A tryptophan in a surface loop marks one edge of this site, a flat aromatic landmark beside the strands and loops that a binder has to cover. The target is a non-heme iron oxygenase ferredoxin subunit from bacteria; ferredoxins of this kind carry electrons by means of an iron-sulfur cluster. The binder is a nanobody, which reaches its target mainly through three loops, CDR1 to CDR3.

Target sequence: MANFVKVATHGELKPGEGKSLLVENVPIALFYVGDKYYAIEDTCCHRGGPLGEGSVDGLSVACPWHGWEFDLVTGECRTNPGARQRTYEVKVEGNDILVGLE

Starting nanobody: DVQLVESGGGSVQAGGSLRLSCAASGRTLDDLIAAWFRQAPGKEREFVVAILELFGLTSYADSVKGRFTISVDNAKDTVYLQMNSLKPEDTAVYYCAARDYYHFGSRNYDYWGLGTQVTVSS

Predicted starting complex, target first:
Amino acid sequence: MANFVKVATHGELKPGEGKSLLVENVPIALFYVGDKYYAIEDTCCHRGGPLGEGSVDGLSVACPWHGWEFDLVTGECRTNPGARQRTYEVKVEGNDILVGLE
Amino acid sequence: DVQLVESGGGSVQAGGSLRLSCAASGRTLDDLIAAWFRQAPGKEREFVVAILELFGLTSYADSVKGRFTISVDNAKDTVYLQMNSLKPEDTAVYYCAARDYYHFGSRNYDYWGLGTQVTVSS
């Protein structure tokens, strides 16, 4: 069953920015790009670097530790094909940004 | 591989404070996401707070925000829960739990303490 949890308020992220968050026990990277929010697992599948602190370019983020690049929409790794970050559904309700943890 | 031992529980009147401790052995807290859960009689275990100390990230349940503060003493490998402005509704067994930050894709807490009782009288 999907549980949506408030993780941020609209305006906390500047356009083109990401942020690492802890949502209950799940590290989540939240991004604001093109007037939409994207959420992926923050823990980079390579070596655990915090993707929310990575460099954002369009709909891609590069992990700050070793530069693995991930698509924010699909979670697919461009640097190592076959690797994928988990993605999460994001809802915007008023000014509340919510992430589905199921 | 990791052992968690809670302490600091007890009885207090509403409005009072308690500080819970969770001592970890076997690993440093840097590699763990640590959390407190609680379970009142006849209710399901519920999330209270978590900390990922490695990156300075915390998450609080709405019911405890502004009243409870989680912290870590890395020198002692101990997680603390400072509970202020306690209410009768906070009465529960409090459990320390942890999971490996580097266990990618898992949301399960692998390590659990045996719990410490907190009783808040009106």

Numbering simply counts along each chain, not by an antibody scheme. The tryptophan is the target's Trp65. Every structure and outcome here is computed, not measured, and may be mistaken. Each mutant is compared with the reference, meaning the best design so far, which at first is the starting nanobody.

## Mutant 1: position 58, CDR2

What happens when a small polar side chain becomes a longer, nonpolar one, p.Thr58Met?

Result: Predicted affinity stays about the same, and the reference is kept. Thr58 only grazes the target's Leu22, and Met58 does no more. The extra length probably finds no new surface to cover.

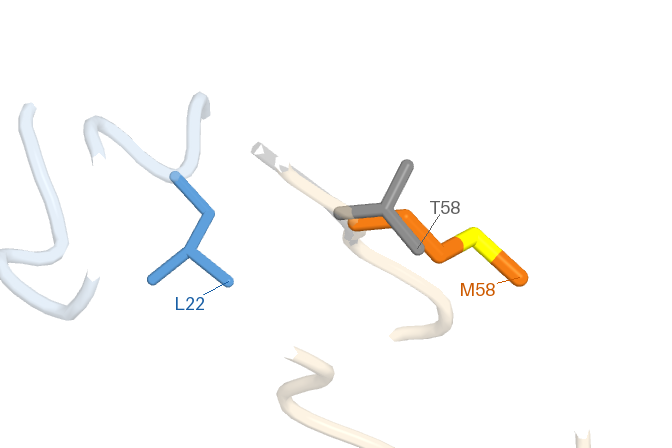
Close-up of p.Thr58Met near the target's Leu22, with the old side chain in gray, the new one in orange and the target in blue. Each close-up shows one of several predicted models, with close polar atoms joined by dashes; the text follows the consensus of the predictions, so the two can differ.

## Mutant 2: position 99, CDR3

Can the loop do without a long, charged side chain here, as in p.Arg99Gly?

Result: Predicted affinity decreases sharply, so the reference stands. The side chain of Arg99 hydrogen-bonds to the backbone of the target's Asn25. Glycine has no side chain to replace that bond, a likely part of the loss. The model finds no dependable placement for this mutant, so its new contacts can't be read.

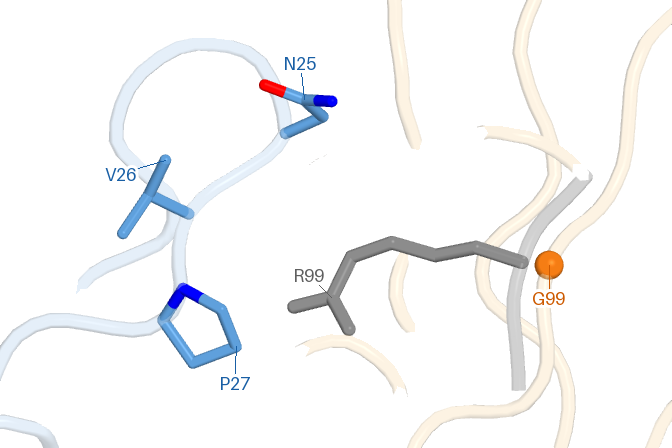
Close-up of p.Arg99Gly with the target's Asn25, Val26 and Pro27.

## Mutant 3: position 57, CDR2

Leucine and isoleucine have the same atoms in a different arrangement. Does p.Leu57Ile matter?

Result: It does in the model: predicted affinity decreases sharply, and the reference is unchanged. Leu57 lies against the target's Ser20, Leu21 and Leu22. Isoleucine is just as greasy, so polarity can't be the reason. A poor fit of the branched shape is possible, but with no reliable pose the contacts don't settle it.

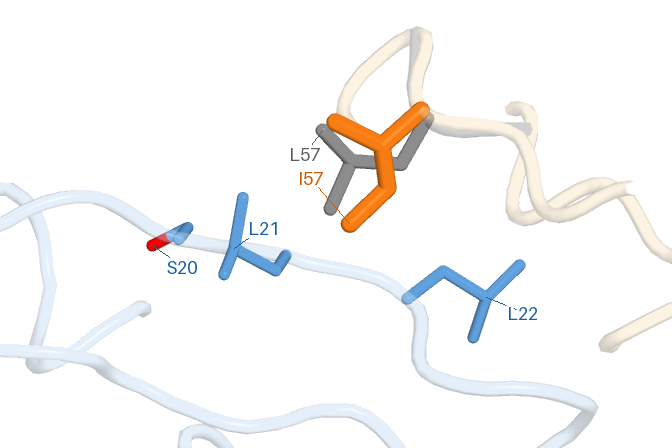
Close-up of p.Leu57Ile with the target's Ser20, Leu21 and Leu22.

## Mutant 4: position 109, CDR3

How does a small polar amide compare with a large aromatic ring, p.Tyr109Asn?

Result: Predicted affinity decreases sharply; the mutation is dropped. Tyr109 covers the target's Asn25. The shorter, more polar asparagine probably offers less surface for that contact, though the mutant has no trustworthy pose to confirm it.

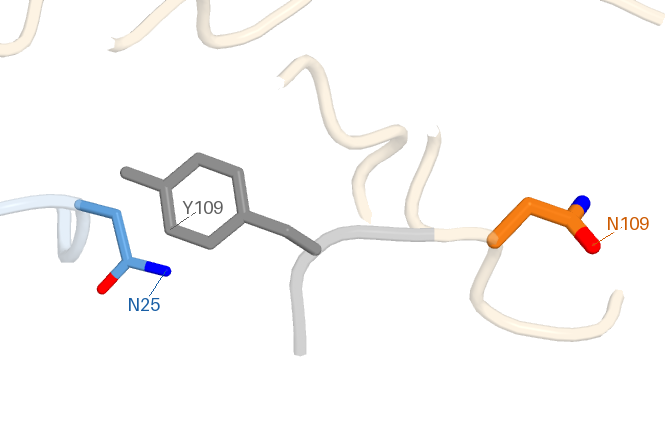
Close-up of p.Tyr109Asn, laid onto the earlier design's pose, with the target's Asn25.

## Mutant 5: positions 55 and 59, CDR2

Two mutations arrive together, p.Phe55Asn and p.Ser59Gln. Can CDR2 take more polarity and a longer side chain at once?

Result: Predicted affinity decreases sharply, and the reference remains. Phe55 rests on the target's Pro50 and Trp65, while Ser59 touches Leu22 and Glu24 and hydrogen-bonds to the backbone of Glu24. Losing the aromatic ring may hurt, but the pair can't be separated, and the model doesn't settle on a pose.

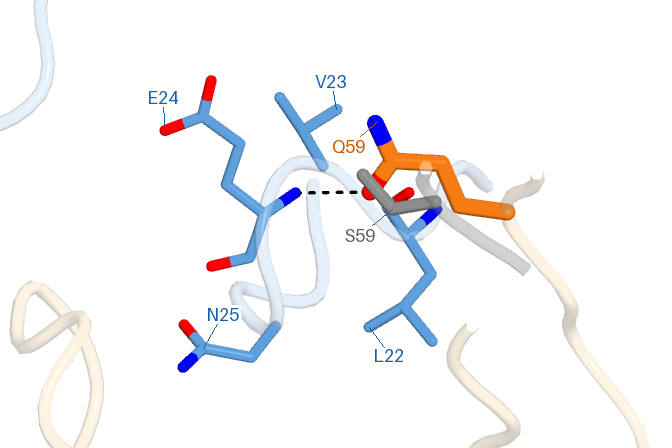
Close-up of p.Ser59Gln with the target's Leu22, Val23, Glu24 and Asn25.

## Mutant 6: position 59, CDR2

Threonine keeps serine's hydroxyl and adds one methyl group. Is p.Ser59Thr a harmless swap?

Result: Predicted affinity decreases sharply, leaving the reference in place. Ser59 meets Leu22 and Glu24 on the target, with a side-chain hydrogen bond to the Glu24 backbone. Since threonine could still form such a bond, the added bulk is the likelier problem. No confident placement emerges to test that.

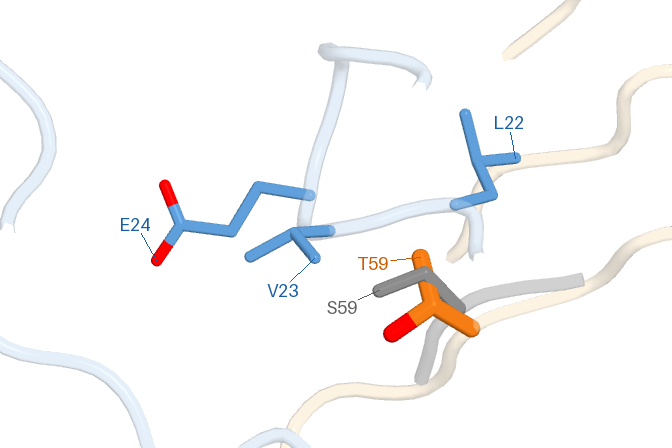
Close-up of p.Ser59Thr with the target's Leu22, Val23 and Glu24.

## Mutant 7: position 59, CDR2

The same serine now becomes larger and fully nonpolar, p.Ser59Leu. Does grease help next to the target's Leu22?

Result: No; predicted affinity decreases sharply and the reference holds its place. Leucine is bulkier than serine and can't make the hydrogen bond to the Glu24 backbone. Either change could contribute, and the uncertain pose doesn't tell them apart.

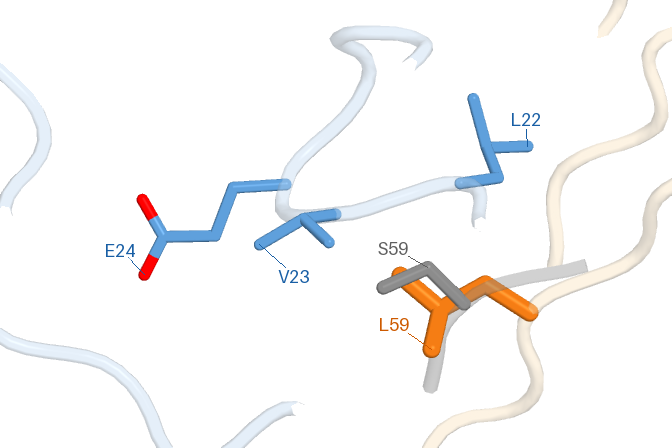
Close-up of p.Ser59Leu with the target's Leu22, Val23 and Glu24.

## Mutant 8: positions 53 and 102

What do p.Glu53Pro in CDR2 and p.Tyr102Leu in CDR3 do together?

Result: Predicted affinity increases, and this double mutant becomes the new reference. Position 53 has no steady target contact before or after. Tyr102 lies on the target's Gly48, whereas Leu102 lightly touches Thr43, Arg47 and Gly48. Elsewhere, Ser59 gains contact with Val23. These modest shifts don't explain the gain, and neither mutation can claim it alone.

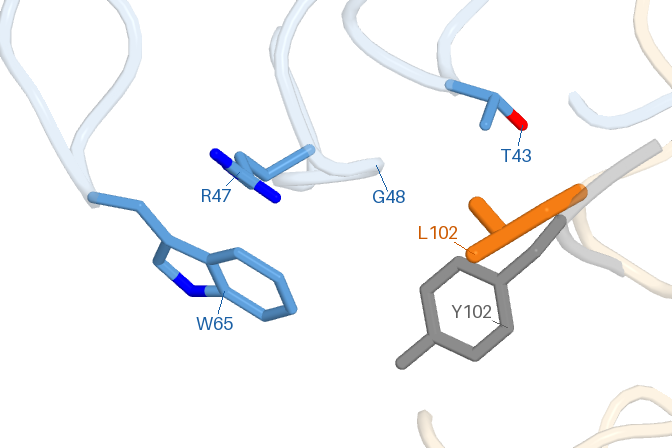
Close-up of p.Tyr102Leu with the target's Thr43, Arg47, Gly48 and Trp65.

## Mutant 9: positions 57 and 59, CDR2

Can a positive charge pay its way here, with p.Leu57Arg and p.Ser59Ala made together?

Result: Predicted affinity decreases, so both mutations are set aside. Arg57 keeps contact with the target's Ser20 and forms salt bridges with its Asp42 and Glu53, but contact with Leu21 goes. Ala59 still touches Leu22 and Glu24 but loses the hydrogen bond to the Glu24 backbone. The new charge pairs apparently don't repay the combined losses, which also include Ile33 on Asn25 and Leu52 on Leu22.

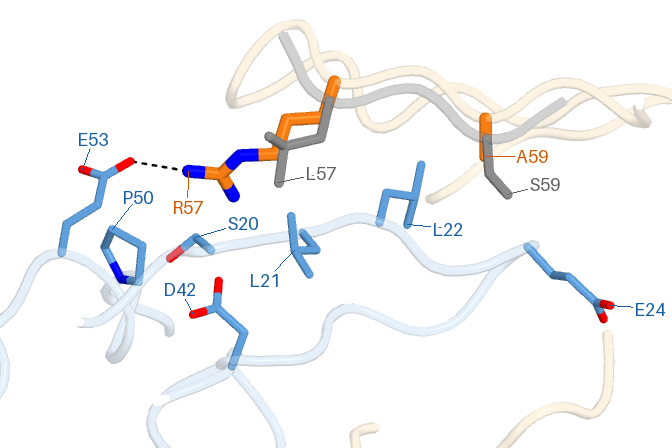
Close-up of p.Leu57Arg and p.Ser59Ala with the target's Ser20, Leu21, Leu22, Glu24, Asp42, Pro50 and Glu53.

## Mutant 10: position 55, CDR2

Is any nonpolar side chain enough beside the target's tryptophan, or does p.Phe55Val give something up?

Result: Predicted affinity decreases, and the reference is retained. Val55 still touches both Pro50 and Trp65, as Phe55 does. Valine is smaller and not aromatic, so it probably covers them less fully. Leu54 gains contact with Trp65, but Arg107 loses its hydrogen bond to the Leu101 backbone.

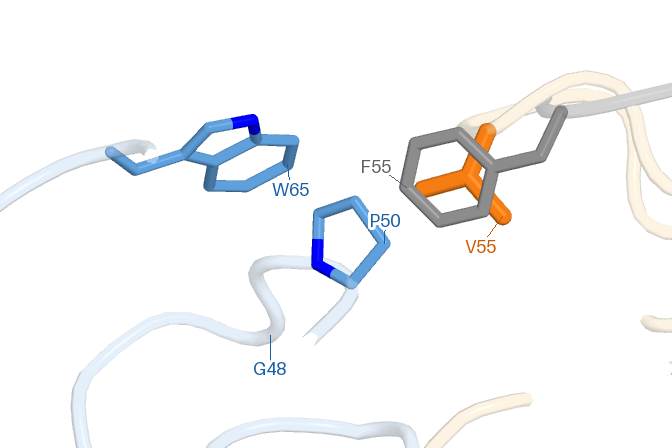
Close-up of p.Phe55Val with the target's Gly48, Pro50 and Trp65.

## Mutant 11: position 52, CDR2

Would a polar side chain of similar size do, p.Leu52Asn?

Result: Predicted affinity decreases sharply, and the mutation isn't carried forward. Leu52 sits against the target's Leu22 and Pro27; Asn52 keeps Leu22 but loses Pro27. A polar amide is likely a poor match for these nonpolar neighbors. New contacts elsewhere, including a hydrogen bond from Tyr101 to Thr43, don't make up for it.

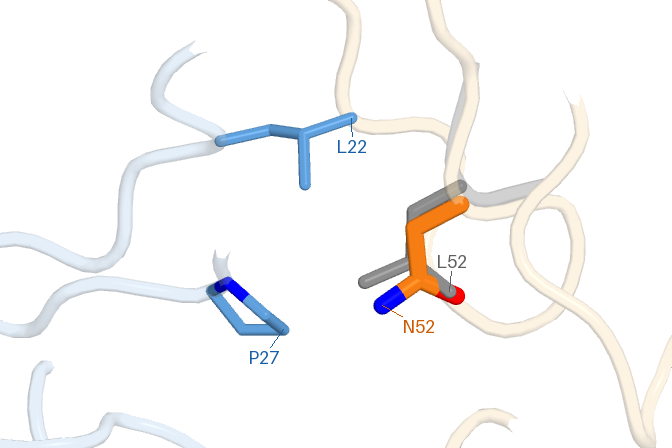
Close-up of p.Leu52Asn with the target's Leu22 and Pro27.

## Mutant 12: positions 33 and 101

How does the interface respond to p.Ile33Arg in CDR1 and p.Tyr101Asn in CDR3, made together?

Result: Predicted affinity decreases sharply; the reference stays. Ile33 lies on the target's Asn25 and Pro27, and Tyr101 touches Thr43 and Gly48 while hydrogen-bonding to the Gly48 backbone. Placing a charge where a nonpolar side chain sat may be costly, but the two mutations can't be judged separately, and the pose is unreliable.

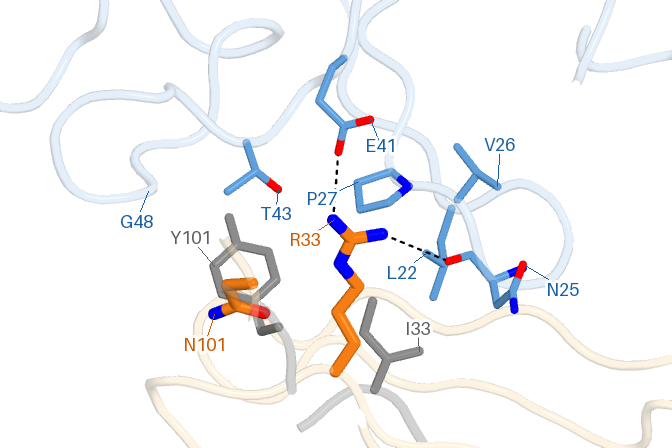
Close-up of p.Ile33Arg and p.Tyr101Asn with the target's Leu22, Asn25, Val26, Pro27, Glu41, Thr43 and Gly48.

## Mutant 13: position 101, CDR3

What if the tyrosine becomes a long, positively charged side chain instead, p.Tyr101Arg?

Result: Predicted affinity increases, and Arg101 joins the reference. It keeps both the contact with the target's Gly48 and the side-chain hydrogen bond to that residue's backbone, though contact with Thr43 goes. Leu52, Ser59 and Arg107 each lose a contact too. The contacts show how arginine can stand in for tyrosine, but not why it scores higher.

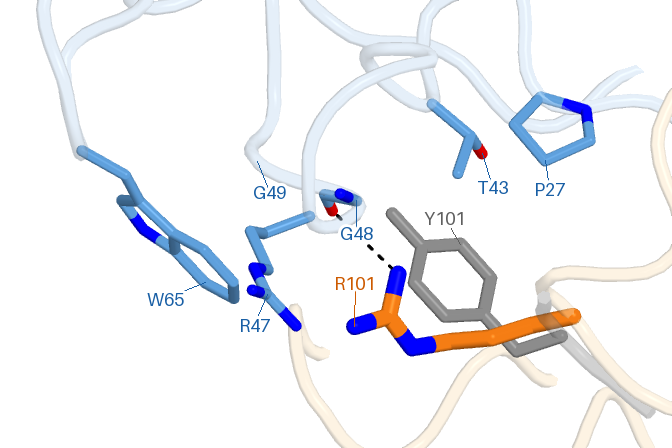
Close-up of p.Tyr101Arg with the target's Pro27, Thr43, Arg47, Gly48, Gly49 and Trp65.

## Mutant 14: position 58, CDR2

Back at position 58, does trimming the side chain make a difference, p.Thr58Ser?

Result: Predicted affinity is essentially unchanged, and the reference keeps its threonine. Ser58, like Thr58, only brushes the target's Leu22. With so little contact at stake, a small change in size probably has little to act on.

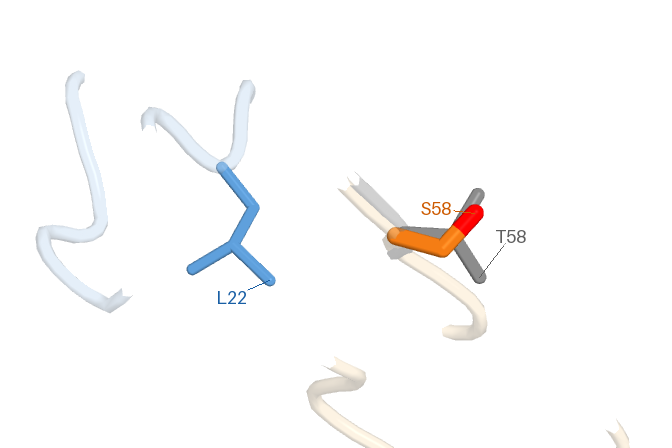
Close-up of p.Thr58Ser with the target's Leu22.

## Mutant 15: position 99, CDR3

Could a large aromatic side chain replace the arginine, p.Arg99Trp?

Result: Predicted affinity decreases, so Arg99 remains in the reference. Trp99 makes only slight contact with the target's Asn25 and Pro27, and the hydrogen bond to the Asn25 backbone is gone. Bulk alone seems not to compensate for that polar link.

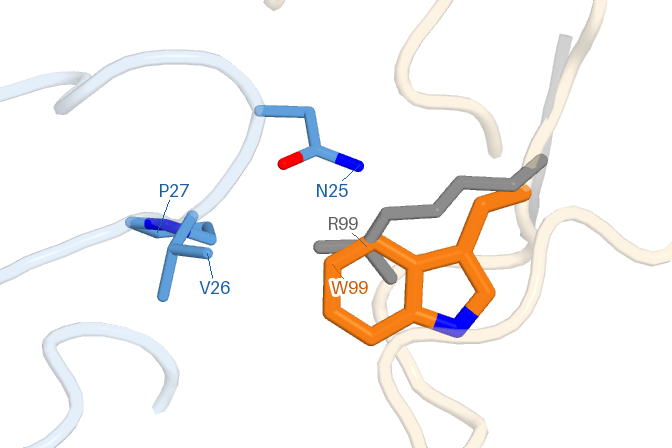
Close-up of p.Arg99Trp with the target's Asn25, Val26 and Pro27.

## Mutant 16: positions 101 and 109, CDR3

Can the loop tolerate p.Arg101Gly and p.Tyr109Phe at once?

Result: Predicted affinity decreases sharply, and neither mutation is kept. Glycine removes the side chain that contacts the target's Gly48 and hydrogen-bonds to its backbone, a plausible source of trouble. Phe109 retains an aromatic ring where Tyr109 covers Asn25, but its own effect is hidden by the pairing and the lack of a dependable pose.

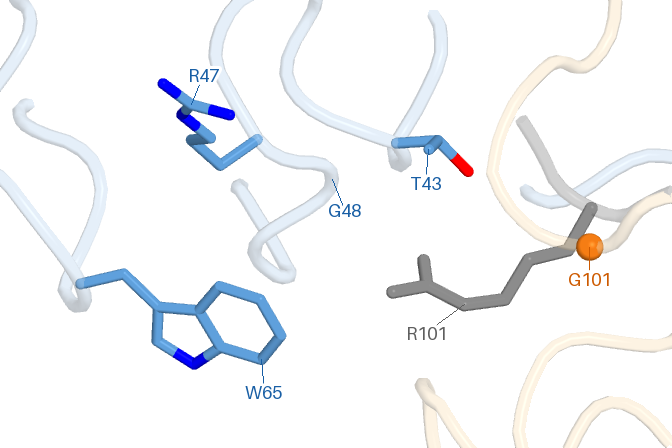
Close-up of p.Arg101Gly, laid onto the earlier design's pose, with the target's Thr43, Arg47, Gly48 and Trp65.

## Mutant 17: position 109, CDR3

Does this position need a ring at all, or will a flexible nonpolar chain serve, p.Tyr109Met?

Result: Predicted affinity increases, and Met109 enters the reference. It still covers the target's Asn25, which suggests that nonpolar reach can do the job without aromaticity. Ala50 also gains contact with Asn25, and the backbone of Gly105 hydrogen-bonds to Glu41.

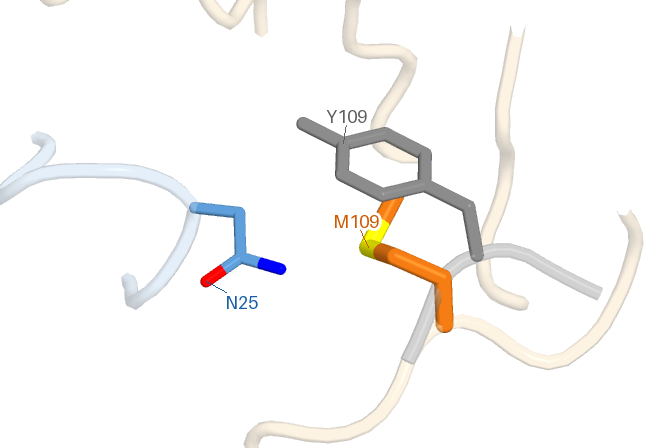
Close-up of p.Tyr109Met with the target's Asn25.

## What this target wants from a binder

The last reference is the best design overall. It carries p.Glu53Pro, p.Tyr101Arg, p.Tyr102Leu and p.Tyr109Met, and its predicted affinity is far higher than the starting nanobody's.

Final nanobody: DVQLVESGGGSVQAGGSLRLSCAASGRTLDDLIAAWFRQAPGKEREFVVAILPLFGLTSYADSVKGRFTISVDNAKDTVYLQMNSLKPEDTAVYYCAARDRLHFGSRNMDYWGLGTQVTVSS

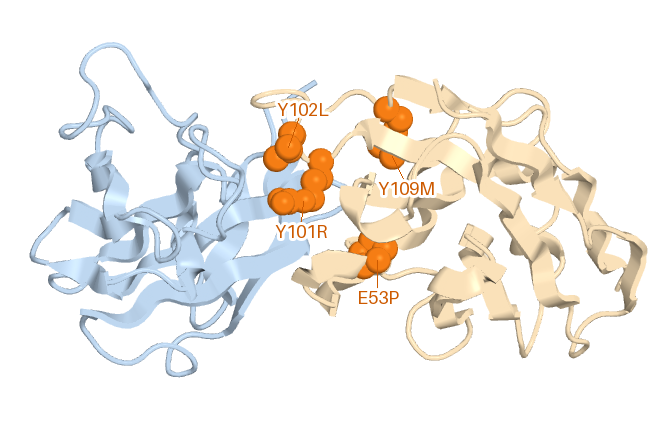
The whole final complex, with the target in pale blue, the nanobody in pale orange and the side chains that differ from the start as orange spheres.

The predictions favor a nonpolar CDR2 surface. Leucine suits position 52, against the target's Pro27, and position 57, against Ser20 and Leu21, where even isoleucine fares badly. Phenylalanine is preferred at 55, on Pro50 and Trp65. Position 59 favors a small serine that can hydrogen-bond to the Glu24 backbone; threonine and leucine both do poorly.

In CDR3, the predictions favor arginine at 99, reaching the Asn25 backbone, and at 101, reaching the Gly48 backbone. Position 109 wants nonpolar reach over Asn25: methionine beats tyrosine, and asparagine fails. Position 58 matters little.

The changes to avoid are polar replacements at 52 and 109, extra bulk at 59, and loss of the side chain at 99. Doubt remains where mutations came in pairs: the gain from Pro53 and Leu102 is shared, and the harm from Arg33, Arg57, Gly101 or Phe109 is not isolated.